# Editing a nanobody against a HIT family protein

The target is a HIT family protein from Actinomycetes.

Target sequence: MGSVFSAIINGDLPGRFVWEDEDVVAFLTIAPITQGHTLIVPRKEVDHWQEVDGELWTKVMDVARIVGQAVRPAFDAPRAGLLIAGLEVPHLHVHVFPAYDLGDFNISNANPDPSQESQDDAMTKLRGALRDLGYANNVPD

Starting nanobody, numbered sequentially along the chain: DVQLQASGGGSVQAGGSLRLSCVASQNIERFLTVGWYRQVPGSQRERVALIYLTRPFYAGSVEGRFTISRDNAKNSIYLQMNNLKPEDSAVYYCRARNADDYWGQGTQVTVSS

All structures and binding effects described here come from computation, not from laboratory measurement.

## Round 1: Tyr58 to Phe

In this model, changing Tyr58 to Phe appears to leave the binder no better or worse at binding the target. This CDR2 position makes no lasting contact with the target as either residue. The edit removes only a hydroxyl group, which the interface seems not to use. The starting design remains the incumbent, the best design so far and the basis for the next edit.

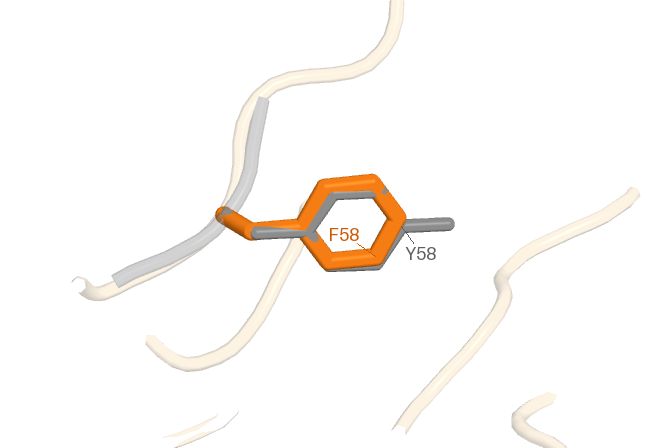
Tyr58 to Phe, with the old side chain in gray and the new one in orange; target residues, blue in these close-ups, are too far away to be drawn here. These views use one predicted model apiece and draw its polar contacts as dashes; some don't hold up in repeat predictions, and the text doesn't count them.

## Round 2: Asp101 to Ser

Predicted binding holds when Asp101, in CDR3, becomes Ser. The aspartate only grazes the target's Gln116, and the shorter, uncharged serine has no regular partner. Elsewhere, the backbone of the binder's Thr54 gains a hydrogen bond to the target's Glu88, and the binder's Arg97 forms a salt bridge with the target's Asp113. These additions bring no net benefit, and the edit is dropped.

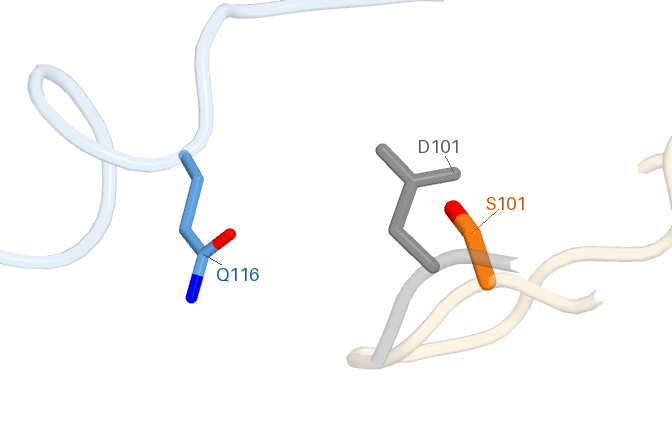
Asp101 to Ser, shown with the target's Gln116.

## Round 3: Pro56 to Thr

Changing Pro56 to Thr raises the binder's predicted affinity. Neither residue makes a consistent contact from this CDR2 position, but the nearby Thr54 now rests against the target's Glu88 and hydrogen-bonds to it through its backbone.

Proline restricts the backbone, so replacing it may let the loop settle more closely against the target. The hydrogen bond alone is unlikely to explain the gain, since it also appears in round 2. This variant becomes the incumbent.

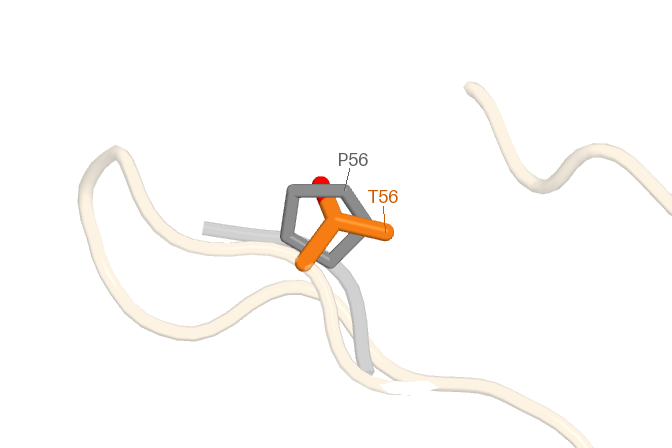
Pro56 to Thr, with no target residue near enough to be drawn.

## Round 4: Thr54 to Tyr and Arg95 to His

With Thr54 changed to Tyr and Arg95 to His, affinity is expected to decrease. In the incumbent, Thr54 of CDR2 hydrogen-bonds to the target's Glu88 through both backbone and side chain. The much larger tyrosine still lies against Glu88 but gives up that bonding.

In CDR3, Arg95 forms a salt bridge with the target's Asp113. Histidine, shorter and mostly uncharged, loses touch with the target, although the binder's Leu50 picks up a contact with Asp113. Either polar loss could account for the decline, and neither edit is kept.

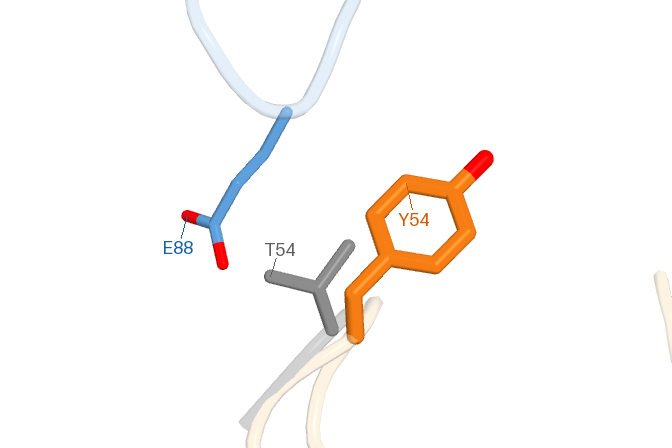
Thr54 to Tyr, shown with the target's Glu88.

## Round 5: Arg55 to Val

Changing Arg55 to Val sends predicted affinity sharply down. This CDR2 arginine forms a salt bridge with the target's Glu88 and a hydrogen bond to the backbone of the target's Ile107. Valine is short and nonpolar, and its side chain can supply neither.

The variant cannot be placed reliably on the target, so its contacts are unknown. Because this is a lone edit, it suggests that the arginine is an anchor for the interface. The incumbent stays.

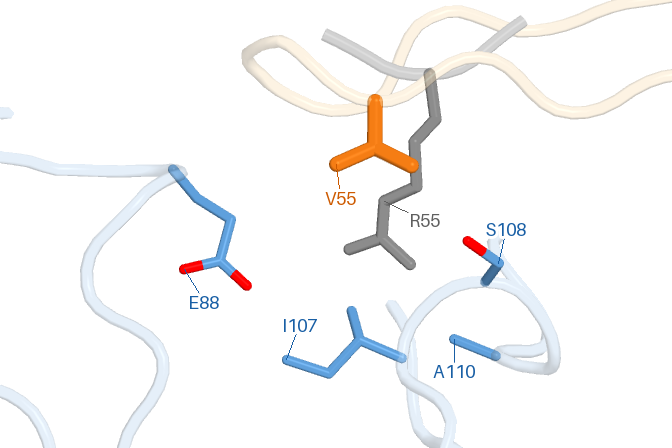
Arg55 to Val, shown with the target's Glu88, Ile107, Ser108 and Ala110.

## Round 6: Leu32 to Ile and Asn98 to Pro

In this model, changing Leu32 to Ile and Asn98 to Pro appears to leave the binder much worse at binding. Leu32, in CDR1, nestles against a hydrophobic patch formed by the target's Val4, in a helix, and Ile30, in a loop. Asn98, in CDR3, only brushes the target's Leu13 and Ile30.

No dependable binding arrangement emerges for the variant. Isoleucine branches closer to the backbone than leucine and may fit the patch poorly, while proline may distort CDR3. The two effects cannot be separated, and both edits are discarded.

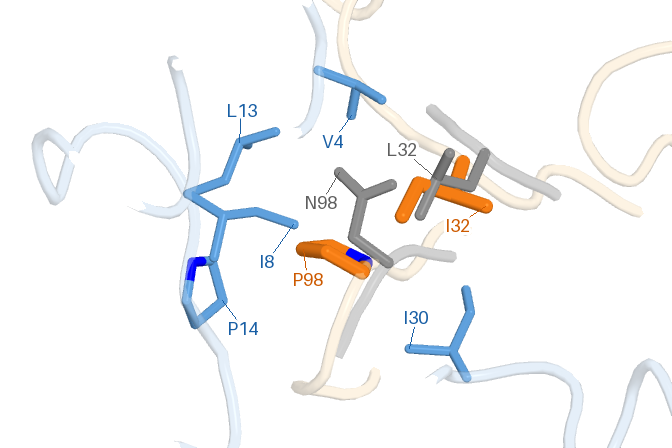
Leu32 to Ile and Asn98 to Pro, shown with the target's Val4, Ile8, Leu13, Pro14 and Ile30.

## Round 7: Arg55 to Leu and Ala99 to Asp

Predicted binding worsens greatly with Arg55 changed to Leu and Ala99 to Asp. Like valine, leucine lacks the charge and hydrogen-bond donors that Arg55 offers the target's Glu88 and Ile107. In CDR3, the small Ala99 sits against the target's Pro14, where a charged aspartate may be unwelcome.

The variant's position on the target is again uncertain. Round 5 suggests that losing the arginine would be enough, so little can be concluded about Asp99. The incumbent is unchanged.

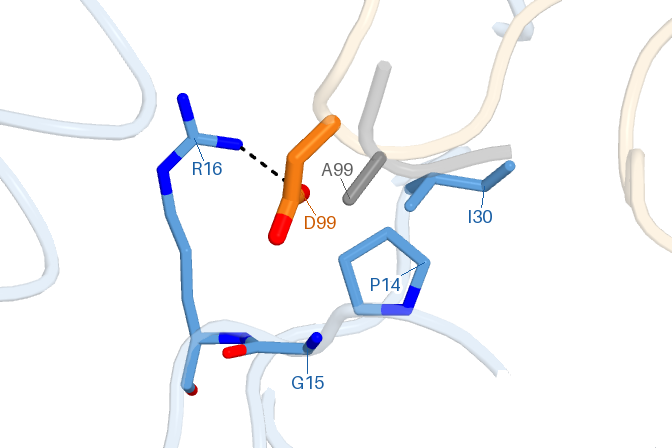
Ala99 to Asp, shown with the target's Pro14, Gly15, Arg16 and Ile30.

## Round 8: Leu53 to Tyr and Arg95 to Lys

Introducing Tyr in place of Leu53 and Lys in place of Arg95 lowers predicted affinity. At position 53 in CDR2, tyrosine keeps leucine's contacts with the target's Glu88 and Val89 and adds a hydrogen bond to the Glu88 backbone. Lysine preserves the salt bridge to the target's Asp113. The binder's Arg97 also gains a salt bridge and close contact with Asp113, and a hydrogen bond to the backbone of the target's Pro114.

However, the binder's Thr54 loses its hold on Glu88. The bulky ring may displace its neighbor at a cost that outweighs the new bonds, though the lysine could also contribute. Neither edit is carried forward.

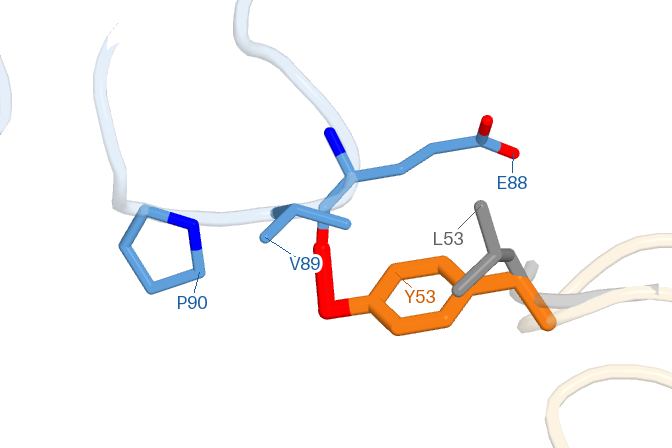
Leu53 to Tyr, shown with the target's Glu88, Val89 and Pro90.

## Round 9: Leu32 to Arg and Leu50 to Phe

If Leu32 becomes Arg and Leu50 becomes Phe, affinity will probably fall a long way. The first edit puts a long, charged side chain where leucine meets the target's nonpolar Val4 and Ile30. The second enlarges a CDR2 residue that already touches the target's Pro112.

The modelled variant finds no convincing way to sit on the target. A buried charge, crowding or both could be responsible, and the incumbent stands.

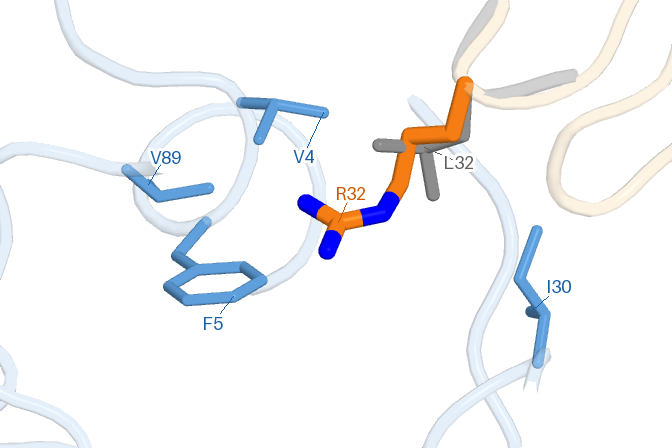
Leu32 to Arg, with the variant laid onto the earlier design's pose beside the target's Val4, Phe5, Ile30 and Val89.

## Round 10: Phe31 to Tyr and Asp101 to Glu

Changing Phe31 to Tyr and Asp101 to Glu moves predicted affinity up. Position 31, in CDR1, has no persistent target contact with either ring. In the incumbent, Asp101 hydrogen-bonds to the target's Gln116, and the longer glutamate lets that bond go.

The only added contact is between the binder's Asp100 and the target's Pro14. The contacts do not really explain the gain, and neither edit can be credited alone. Both pass into the new incumbent.

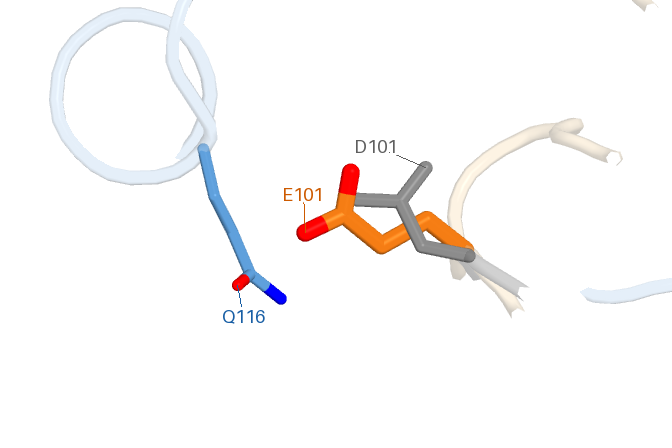
Asp101 to Glu, shown with the target's Gln116.

## Round 11: Leu53 to Ile and Asp100 to Ser

In this model, changing Leu53 to Ile and Asp100 to Ser appears to weaken binding. Isoleucine stays against the target's Glu88 but no longer reaches Val89. In CDR3, the smaller serine only skims the target's Pro14, which aspartate meets fully.

The binder's Thr54 also loses its backbone hydrogen bond and close fit with Glu88. A similar loss accompanies tyrosine at position 53, so leucine's shape may help seat this part of CDR2. Both comparisons involve a second edit, which leaves that inference tentative. The pair is set aside.

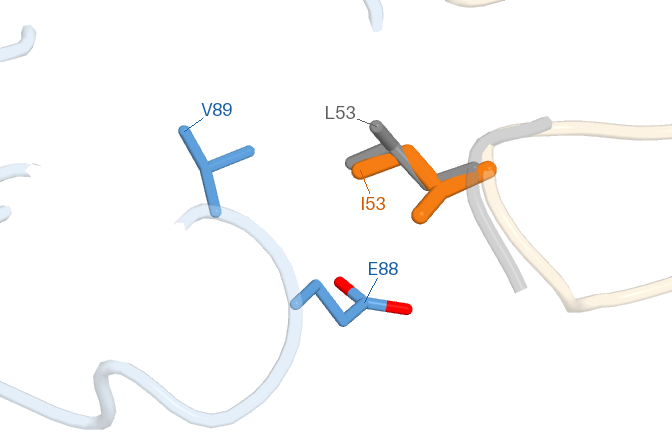
Leu53 to Ile, shown with the target's Glu88 and Val89.

## Round 12: Thr33 to Ser and Leu50 to Val

Predicted binding improves with Thr33 changed to Ser and Leu50 to Val. In CDR1, serine makes the same glancing contact as threonine with the target's Ile30 and Pro112. Valine keeps leucine's contact with Pro112.

The differences appear nearby: the binder's framework residue Arg47 now meets Pro112, and its CDR2 residue Tyr52 hydrogen-bonds to the target's Thr29. Each edit trims a side chain, which may let the surfaces approach more closely, though their separate shares are unknown. This variant becomes the incumbent.

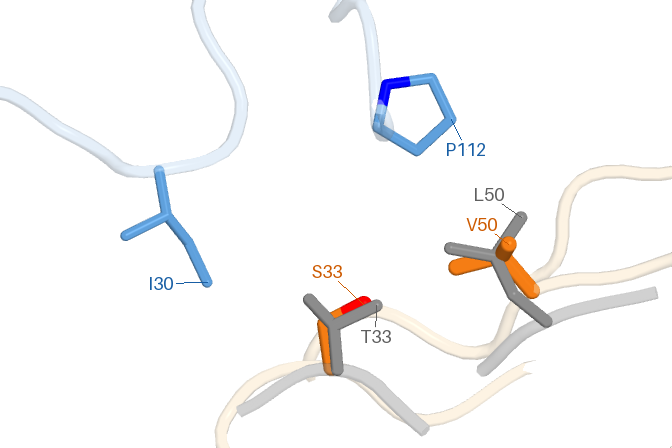
Leu50 to Val and Thr33 to Ser, shown with the target's Ile30 and Pro112.

## Round 13: Arg30 to Met

Introducing Met in place of Arg30 keeps predicted affinity about where it is. This CDR1 arginine hydrogen-bonds to the backbone of the target's Asp12, whereas methionine leans on the neighboring Leu13. A polar contact seems to be traded for a hydrophobic one of similar value. With no clear gain, the incumbent keeps Arg30.

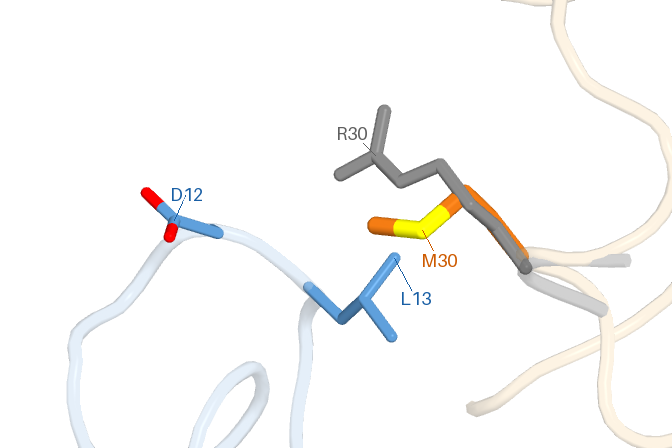
Arg30 to Met, shown with the target's Asp12 and Leu13.

## Round 14: Leu32 to Asp and Ser33 to Asp

With both Leu32 and Ser33 changed to Asp, affinity is expected to decrease steeply. Leu32 covers the target's Val4 and Ile30, and Ser33 lies at the edge of the target's Ile30 and Pro112. These nonpolar residues offer little to compensate carboxylates for the water they would shed on binding.

No trustworthy complex is predicted, and the edits are dropped. Every variant that replaces Leu32 fares much worse, which points to its importance, although each carries another edit too.

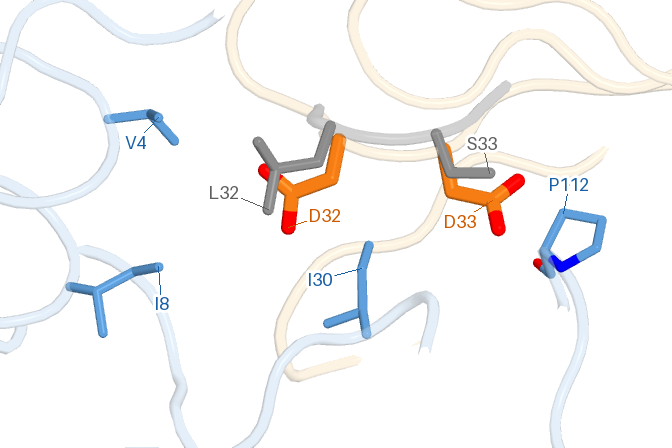
Leu32 to Asp and Ser33 to Asp, with the variant laid onto the earlier design's pose beside the target's Val4, Ile8, Ile30 and Pro112.

## Round 15: Tyr52 to Ile

Changing Tyr52 to Ile brings a large drop in predicted affinity. The tyrosine lies against the target's Ile30 and Ala31 and hydrogen-bonds to its Thr29. Isoleucine keeps Ala31 and picks up the target's Pro112, but loses both Ile30 and Thr29.

Hydrophobic character alone seems insufficient here, and the site probably benefits from a broad ring with a polar tip. Tyr52 stays.

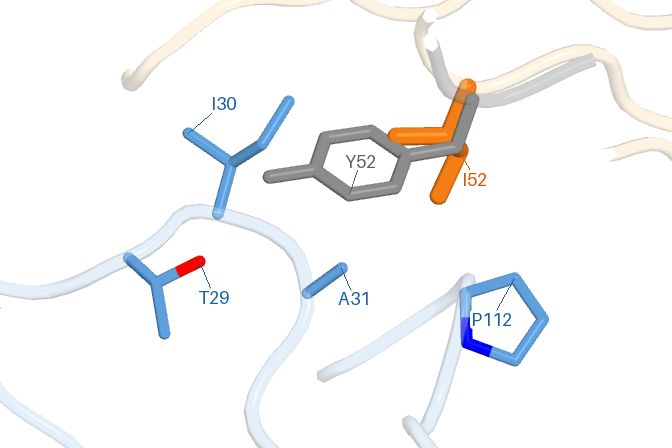
Tyr52 to Ile, shown with the target's Thr29, Ile30, Ala31 and Pro112.

## Round 16: Arg55 to Ile

In this model, changing Arg55 to Ile appears to leave the binder far worse at binding. Isoleucine touches the target's Ile107 and Ser108, and the binder's Phe57 gains contact with the target's Ala110. But the salt bridge to Glu88 and the hydrogen bond to the Ile107 backbone are gone. The binder's Thr54 also loses its hydrogen bonding to Glu88, and its Ala99 leaves the target's Gly15.

As with valine and leucine, a nonpolar side chain seems unable to replace the arginine's polar interactions. The edit is not kept.

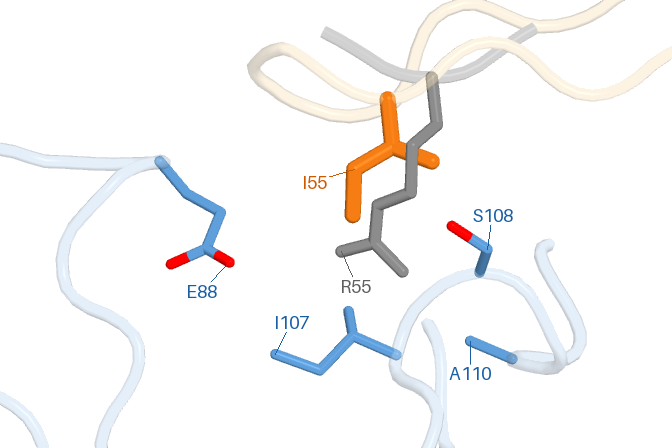
Arg55 to Ile, shown with the target's Glu88, Ile107, Ser108 and Ala110.

## The resulting design

The best design is the incumbent from round 12. It carries Phe31 to Tyr, Thr33 to Ser, Leu50 to Val, Pro56 to Thr and Asp101 to Glu. It is predicted to bind far better than the starting nanobody, and its interface is modelled with confidence.

Final sequence: DVQLQASGGGSVQAGGSLRLSCVASQNIERYLSVGWYRQVPGSQRERVAVIYLTRTFYAGSVEGRFTISRDNAKNSIYLQMNNLKPEDSAVYYCRARNADEYWGQGTQVTVSS

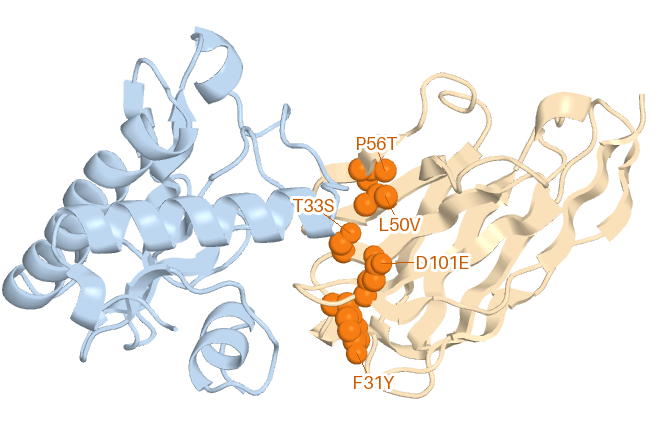
The whole final complex, with the target in pale blue, the binder in pale orange and the side chains that differ from the start as orange spheres.

## What this target wants from a binder

The predictions favor a binder that grips the target's loops, especially through CDR2. The clearest preferences, each supported by a lone edit, are Arg55, whose long, positive side chain reaches the target's Glu88 and Ile107 backbone, and Tyr52, an aromatic hydrogen-bonding residue facing the target's Thr29, Ile30 and Ala31.

Paired edits give more tentative support to hydrophobic Leu32 against the target's Val4 and Ile30, Leu53 against Val89, small, polar Thr54 at Glu88, and positive Arg95 opposite Asp113. Compact Ser33 and Val50 are favored together near the target's Pro112. The binder's Tyr37, Arg97, Ala99 and Asp100 also line the modelled interface, but their individual worth is untested.

The predictions argue against aliphatic replacements at binder positions 52 and 55 and, less firmly, against charge at 32 and 33 or added bulk at 50, 53 and 54. Positions 30 and 58 tolerate the substitutions tried. The predicted gains come from modest edits beside the main contacts, such as Thr in place of Pro56, that leave the anchoring side chains intact.